# A minibinder against bacterial methylenetetrahydrofolate reductase

Target, bacterial methylenetetrahydrofolate reductase: MGNALSGTPTLFPGAVTNPGAADLDAEIDNLQRKAAAGACFFQTQAVYDAEAFAAFLEKARLEQPMLAGIIPIKSVKMANYMNERIPGVEIPDALIARIADAGDDPKRVAQISIDIAAETVRKLKPIARGVHLMAIGWEKHIPEILARAGV

Starting binder, 92 residues: GRTPEERVYAFIDAWEAARPGSPFARAVREAADRAFRGLNAEPVSISVMLRPDSLRVVEIIFVDDEGRRRVLRVYLDPDDPDSIAGPAPSLN

Structure prediction before any mutation:
């Protein structure tokens, strides 16, 4: 939530939504309830599939801007954990394989991960009004991800 | 960066290295110094937002030492209003 709001009890809020939710109709209902309650923009759970995200947006039919969430893939182990434990995250096997091909060289892993994140941003640019890049532990790589994405 | 503060400052240092003398990097550092001094804050996320009004915003969400989620927002340079799918944020 932002601190720049007008000072009433209701803040100028962003809200979260999960385009990968198992029950997408229920998620869209919840999303529209948040919009009716005053959410001014939305942030999503991590997106790796731009076509699926575009389909979600078409079904949701929101007027509010949506910021697509992006979490860089730091390792095969992290990717598997996220796929197994984090609702709405679906990292394609092809992306995991690219990380695995880097072997155990941390610099090669980081470069491939930066490329994947930048590719994802580029694909989402014509679809989303923006991105929410969550680079937990890799915040110092954000400037390069954005540069490679043309942002 | 190993600690929460170190991660935020590493982000700021990366911006300064890419854009020496950047007013953005200086503003973020000053804001971070105020926000984190005397607090054991933990950054949760750093995001870039492209707003409909063409502003780019860097947002750092963190948890303060009382467990409250708080936000540090720093606006990047104003963008060209006609550049919806435009170039990278102006760091130059």
């Amino acid at each position: 939530m932002g601190n720049a709001l007008s000072g009433t009890p209701t803040l100028f809020p962003g809200a979260v939504t999960n385009p990968g939710a198992a029950d997408l109709d229920a998620e869209i209902d919840n999303l529209q309830r948040k919009a009716a309650a005053g959410a001014c923009f939305f942030q999503t759970q991590a997106v790796y599939d731009a076509e699926a995200f575009a389909a979600f947006l078409e079904k949701a039919r929101l007027e509010q801007p949506m910021l697509a969430g992006i979490i860089p893939i730091k390792s095969v182990k992290m990717a598997n954990y996220m796929n197994e434990r984090i609702p709405g995250v679906e990292i394609p096997d092809a992306l995991i394989a690219r990380i695995a091909d880097a072997g155990d060289d941390p610099k090669r892993v980081a470069q491939i991960s930066i490329d994947i994140a930048a590719e994802t941003v580029r694909k989402l640019k014509p679809i989303a009004r923006g991105v929410h890049l969550m680079a937990i532990g890799w915040e110092k790589h954000i400037p390069e991800i954005l540069a490679r994405a043309g942002v | 960066g190993r600690t929460p503060e170190e991660r935020v400052y590493a982000f700021i240092d990366a911006w300064e290295a890419a854009r020496p003398g950047s007013p953005f990097a200086r503003a973020v550092r000053e804001a971070a110094d105020r926000a984190f001094r005397g607090l054991n804050a933990e950054p949760v996320s750093i995001s870039v937002m492209l707003r409909p009004d063409s502003l780019r915003v860097v947002e750092i969400i963190f948890v303060d030492d009382e467990g409250r989620r708080r936000v540090l927002r720093v606006y990047l340079d104003p963008d060209d209003p006609d550049s919806i799918a435009g170039p990278a944020p102006s760091l130059n």

The site spans a target helix, including Glu139, Lys140, Ile142, Pro143 and Leu146, and a neighbouring patch around Leu67 and Arg129. The binder's first helix lies against the target helix, while its first strand runs from Glu139 toward that patch. All structures and binding effects here are computed, and however plausible, none has been measured. Each step is compared with the parent, the best design up to that point.

## The first strand and the loop after it

The first step is L50E, on the binder's first strand, where Leu50 only grazes the target's Leu67, Arg129, Gly130 and Val151. The prediction flags a possible affinity loss, and the parent stays. No reliable pose emerges, so the cause is uncertain, but a carboxylate may be costly beside these mostly nonpolar residues.

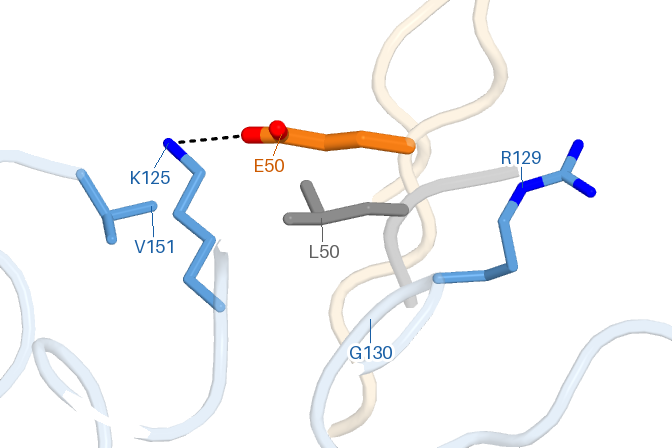
L50E near target Arg129, Gly130 and Val151, with the old side chain gray, the new one orange and target residues blue. Dashes in these pictures mark polar contacts in a single prediction; a bond that most other predictions lack is treated as absent in the text.

P52F changes the loop just past that strand, where Pro52 rests on target Arg129. Provided Phe52 is present, the binder's hold is predicted to tighten, and the change is kept. The pose shifts, and the ring settles among target Val121, Leu124, Lys125, Ala128, Arg129, Gly130, Val131 and Val151. Residue 52 also forms a backbone hydrogen bond with Arg129. Filling this largely hydrophobic pocket probably outweighs a new close approach between the positive charges of binder Arg51 and target Arg129.

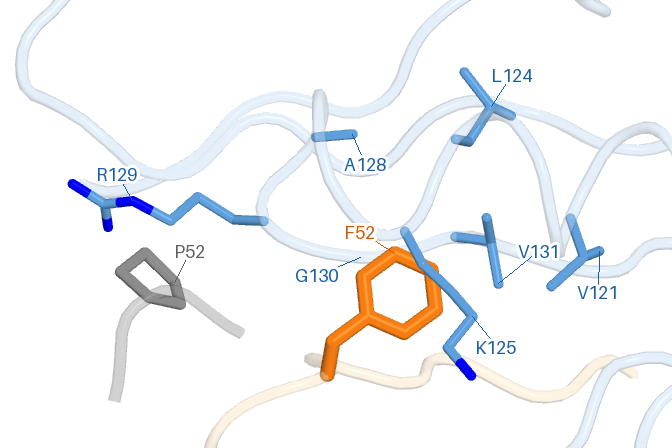
P52F among target Val121, Leu124, Lys125 and Val131, with the old binder laid onto the new pose.

R7K, S47T and F52Y come together. Binder Arg7, on the first helix, forms a salt bridge with target Glu139; Ser47, on the strand, hydrogen-bonds to His132 and touches Met134; Phe52 occupies its pocket. If these changes are introduced, binding is expected to weaken, so none is kept. The variant has no dependable pose, and although each swap is conservative, any of them could be responsible.

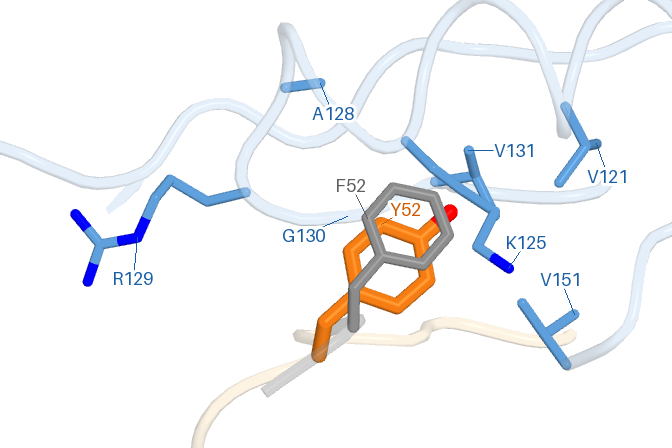
F52Y beside target Val121, Lys125, Arg129 and Val131.

The next step combines F11E, F52E and P89F. Binder Phe11, on the first helix, lies against target Glu139, Ile142 and Pro143, Phe52 sits in its pocket, and the loop residue Pro89 has no stable contact. Should the binder carry all three, its predicted affinity falls sharply, and the parent stands. No pose can be trusted. Replacing two packed rings with charges is the likely cause, though the changes cannot be separated.

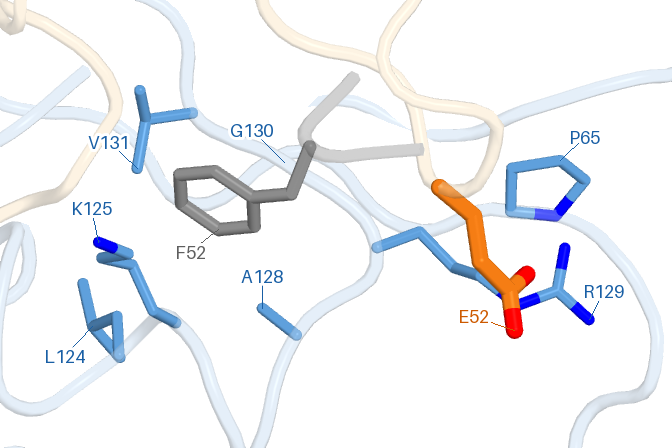
F52E near target Leu124, Lys125 and Arg129, with the variant laid onto the parent's pose.

## The rim of the site

R19Y lies just beyond the binder's first helix, where Arg19 hydrogen-bonds to the backbone of target Val151. The model flags a possible affinity gain, and Tyr19 joins the parent. In a shifted pose, it lies against Leu146, Ala147 and Val151 and hydrogen-bonds to the backbones of the latter two. Tyrosine plausibly suits this rim by covering nonpolar surface while still offering a polar group.

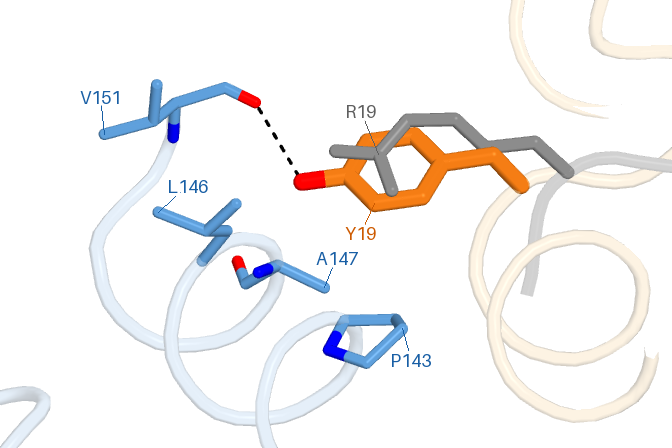
R19Y beside target Leu146, Ala147 and Val151.

P89R alters a loop near the binder's C-terminus, where Pro89 makes no lasting contact. With Arg89 present, the modelled hold tightens, and the change carries forward. The pose moves, but arginine finds no steady partner either, so the contacts do not explain the gain.

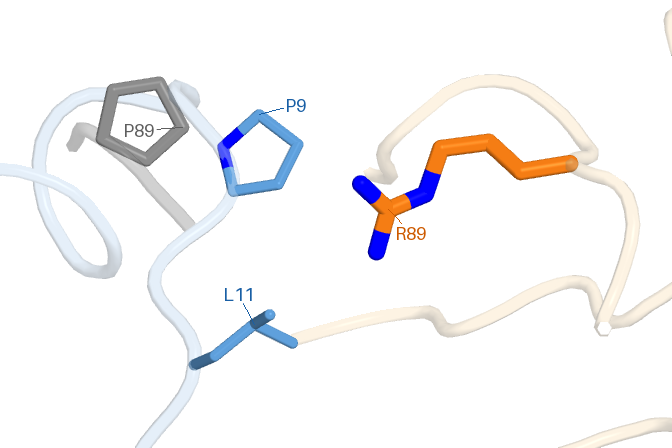
P89R with target Pro9 and Leu11, the old binder laid onto the new pose.

## Where the strands and helix meet the target

I46V, R51F and R56M form one step. On the binder's first strand, Ile46 contacts target Glu139 and Arg51 sits near the like-charged Arg129; on the second, Arg56 brushes Val151. If all three are introduced, binding is predicted to improve, and they enter the parent. Val46 still meets Glu139, Met56 grazes Leu146, and Phe51 nestles against Phe41, Pro65 and Leu67. Trading repulsion for hydrophobic packing at position 51 is an attractive explanation, but no variant isolates it.

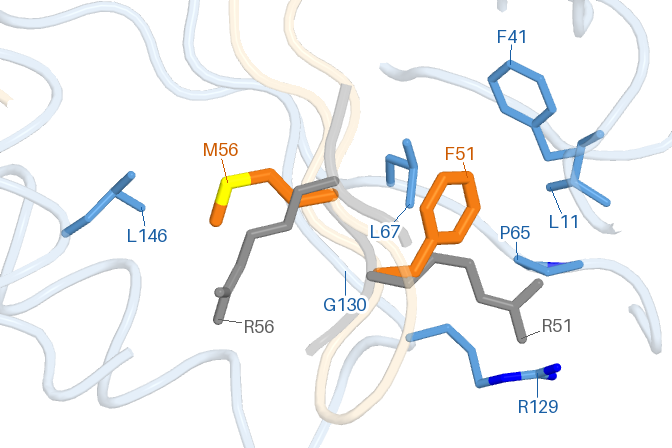
R51F and R56M with target Phe41, Pro65, Leu67, Arg129 and Leu146.

A18L is paired with D77V. Binder Ala18, at the end of the first helix, touches target Pro143, while the loop residue Asp77 has no regular partner. Should the binder carry both, its computed affinity rises, and both are retained. Leu18 reaches Glu144 as well as Pro143, and Val77 makes no steady contact. Elsewhere, binder Ala14 leaves Pro143, Trp15 leaves Leu146, and Tyr19 loses its bond to Ala147. Leucine's longer reach may compensate, though the gain belongs to the pair.

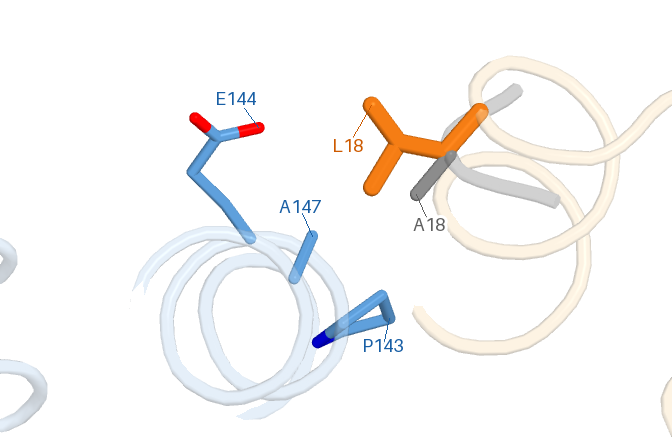
A18L beside target Pro143, Glu144 and Ala147.

S45E changes a binder residue on the first strand that lightly touches target Ile136 and Glu139. The prediction points to a possible affinity loss, and Ser45 stays. Glu45 leans on Ile136 and the pose shifts. A negative charge beside a hydrophobic residue and near Glu139 may cost more than the added contact returns.

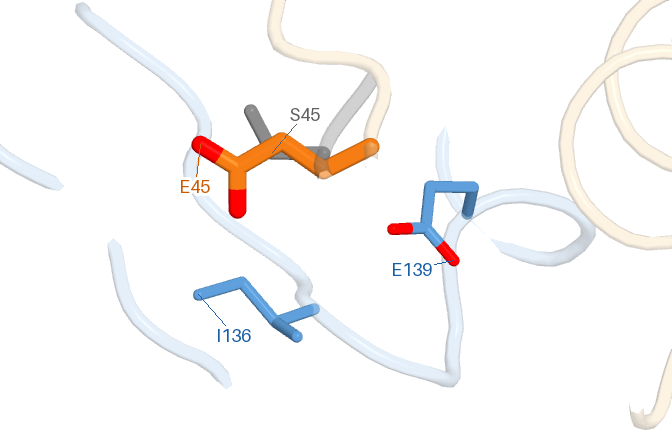
S45E beside target Ile136 and Glu139.

A10W enlarges a residue on the binder's first helix that only skims target Lys140. With Trp10 in place, the hold is expected to loosen, so the change is dropped. The indole also merely skims Lys140. Its bulk adds no real packing, but the contacts give no clear reason for a loss.

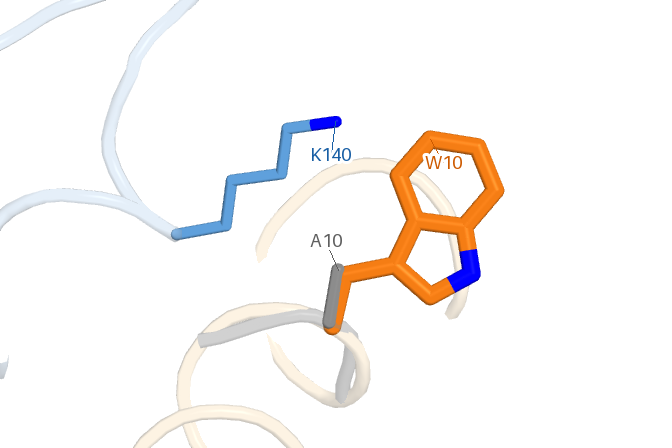
A10W near target Lys140.

R73N is on the binder's third strand, where Arg73 has no consistent target contact. If it is introduced, predicted binding stays about the same, and the parent is unchanged. Asn73 just brushes target Pro9, suggesting that this position is peripheral.

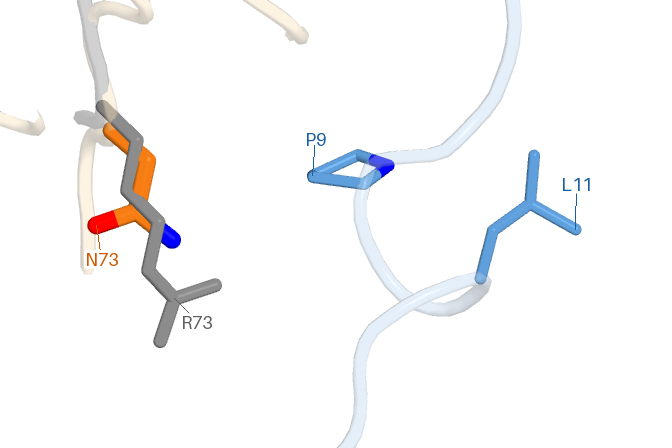
R73N near target Pro9 and Leu11.

## The helix face and the loop pocket

F11Y comes with V46I, which restores the starting residue at position 46. Binder Phe11 contacts target Glu139, Ile142 and Pro143, and Val46 contacts Glu139. Should the binder carry this pair, its modelled affinity falls steeply, and neither is kept. Both new residues have the same partners as before, and binder Arg7 gains contact with Gly137, so the contacts do not account for the drop. Earlier parents accommodated Ile46, which casts suspicion on burying a hydroxyl at position 11, but that remains an inference.

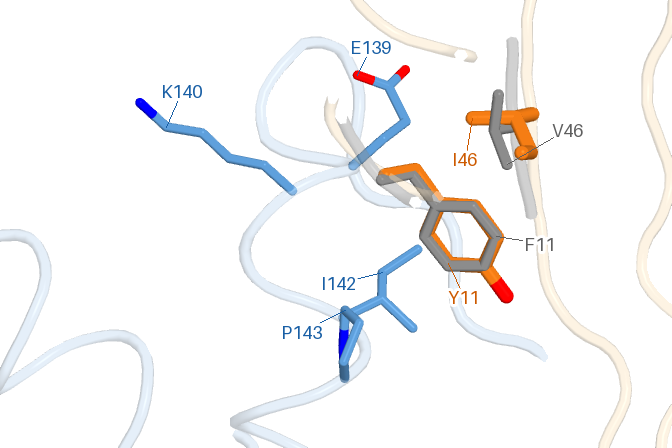
F11Y and V46I against target Glu139, Ile142 and Pro143.

L18Y and F52Y follow, replacing the binder leucine that rests on target Pro143 and Glu144 and the phenylalanine in the pocket by Val121. The model flags a possible affinity loss, and the parent remains. Tyr18 adds contact with Ala147 and a hydrogen bond to Glu144, and binder Ala14 regains Pro143. Tyr52 keeps the backbone bond to Arg129 but loses Val121 and Val151. A hydroxyl may fit poorly in this pocket, consistent with the earlier step containing F52Y, though neither tests it alone.

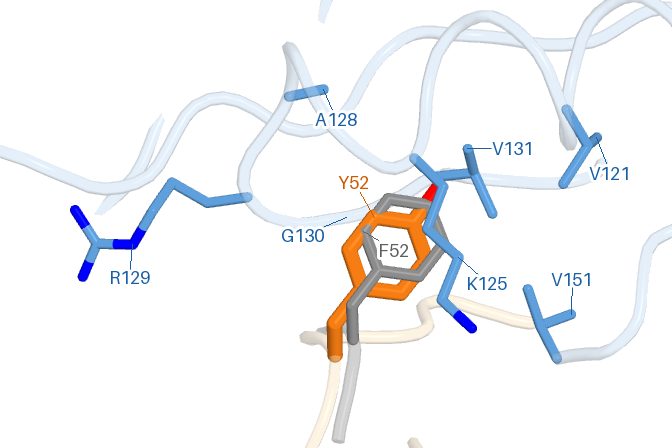
F52Y with target Val121, Lys125, Val131 and Val151.

R7V and A14W both alter the binder's first helix, where Arg7 packs and forms a salt bridge with target Glu139, and Ala14 touches Lys140. Provided both are present, the computed hold loosens, so they are set aside. Val7 still touches Glu139 without pairing charges, and Trp14 reaches only Lys140. Binder Arg2 takes up a salt bridge with Glu139, and Phe52 regains contact with Leu124. The substitute bridge may be poorer, or tryptophan too bulky.

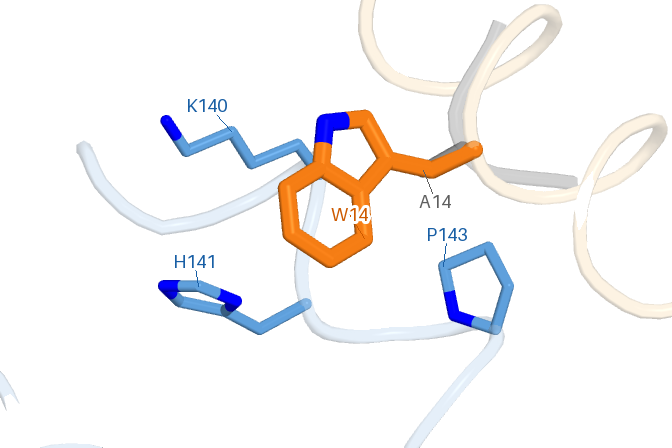
A14W beside target Lys140, His141 and Pro143.

## Along the strand pairing

S45G removes the side chain of binder Ser45, which lightly contacts target Ile136 and Glu139. If glycine is introduced, binding is predicted to weaken, and serine is retained. Gly45 grazes only Glu139, and the pose shifts, with binder Arg7 meeting Gly137 and Glu59 hydrogen-bonding to His132. Glycine may make the strand too flexible. Since glutamate also moves the pose, serine perhaps helps set the strand's position.

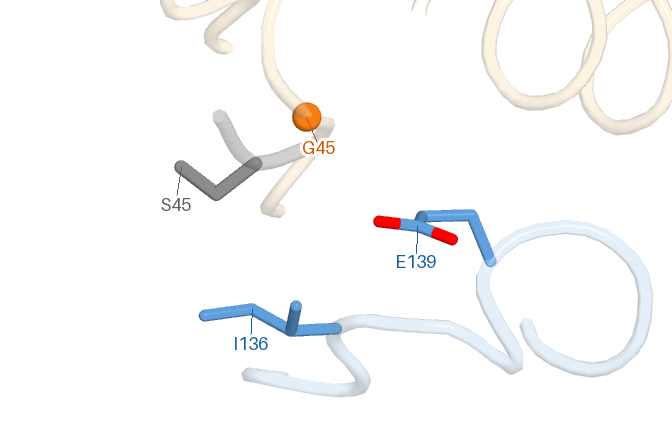
S45G near target Ile136 and Glu139.

S47D, L50R and F51I all fall on the binder's first strand. Ser47 hydrogen-bonds to target His132 and touches Met134. Leu50 now pairs its backbone with Val131 and lies against Val131 and Val151, while Phe51 contacts Phe12, Phe41, Pro65 and Leu67. Should the binder carry this set, its affinity is expected to fall, and the parent stands.

Asp47 keeps Met134 but loses the His132 bond. Arg50 keeps the backbone pairing, touches Leu146 and Val151, and bonds to the latter's backbone. Ile51 reaches only Leu67 and Arg129, and binder Met49 loses Phe41. Binder Arg7 and Trp15 gain contacts, but Arg2 nears the like-charged Lys140. The lost aromatic packing and His132 bond are plausible causes, neither established.

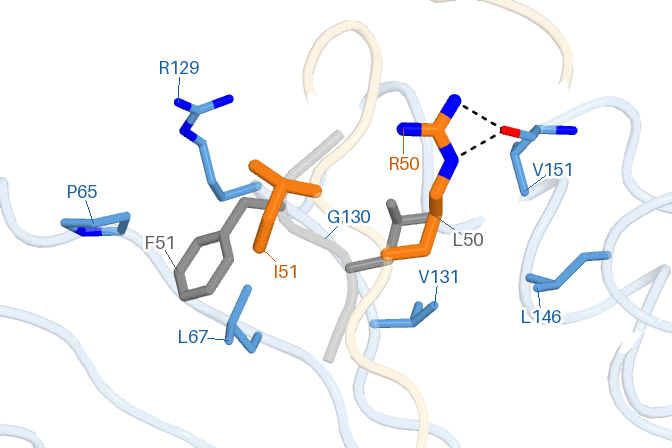
L50R and F51I with target Leu67, Arg129, Val131 and Val151.

L50Q changes only binder Leu50, with its backbone bond to target Val131 and side-chain contacts to Val131 and Val151. The prediction suggests little or no effect on affinity, and the parent keeps leucine. Gln50 preserves the backbone bond and the Val151 contact but no longer packs against Val131. The backbone may matter most here, with a neutral polar side chain tolerated; glutamate, on an earlier parent, and arginine, among other changes, accompany predicted losses.

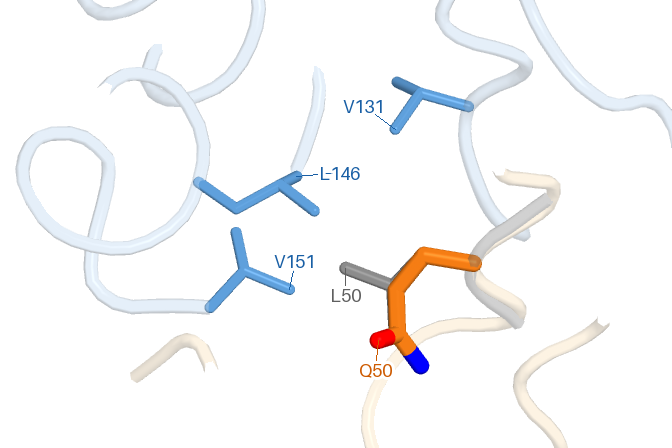
L50Q beside target Val131, Leu146 and Val151.

## The assembled interface

The best design carries A18L, R19Y, I46V, R51F, P52F, R56M, D77V and P89R. It is predicted to bind far better than the starting binder, with a confidently modelled interface.

Final binder: GRTPEERVYAFIDAWEALYPGSPFARAVREAADRAFRGLNAEPVSVSVMLFFDSLMVVEIIFVDDEGRRRVLRVYLVPDDPDSIAGPARSLN

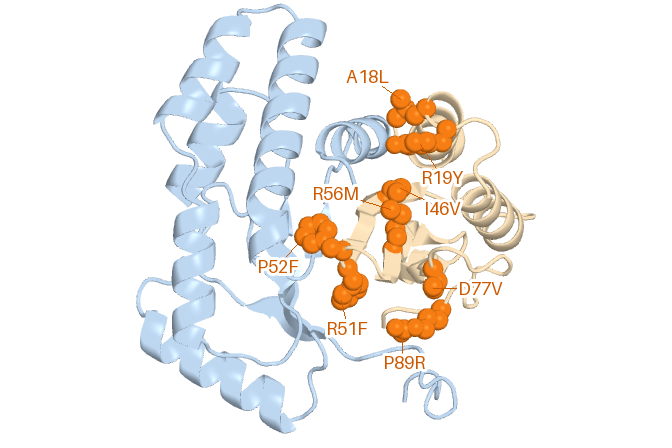
The final complex, with the target pale blue, the binder pale orange and side chains that differ from the start shown as orange spheres.

The predictions favor a binder strand that pairs with the target, through backbone bonds from Val48 to target Leu133, Leu50 to Val131, and the adjoining Phe52 to Arg129. They favor phenylalanine at binder position 52 for the pocket by Val121 and Val131. Phe51, alongside Met49, covers the target's hydrophobic patch around Phe41 and Leu67. Serine suits position 45, Ser47 supplies a hydrogen bond to His132, and position 50 accepts leucine or glutamine.

Against the target helix, the modelled preference is for binder Phe11 over Ile142 and Pro143, with Trp15 and Leu18 extending the nonpolar cover and Arg7 pairing with Glu139. Alanine serves at positions 10 and 14, and tyrosine is favored over arginine at 19.

The predictions argue against glutamate at binder positions 45 and 50, glycine at 45 and tryptophan at 10. More tentatively, because these appear only in combinations, they also argue against a charge or hydroxyl at 11 or 52, a smaller side chain at 51, and giving up Arg7 or Ser47.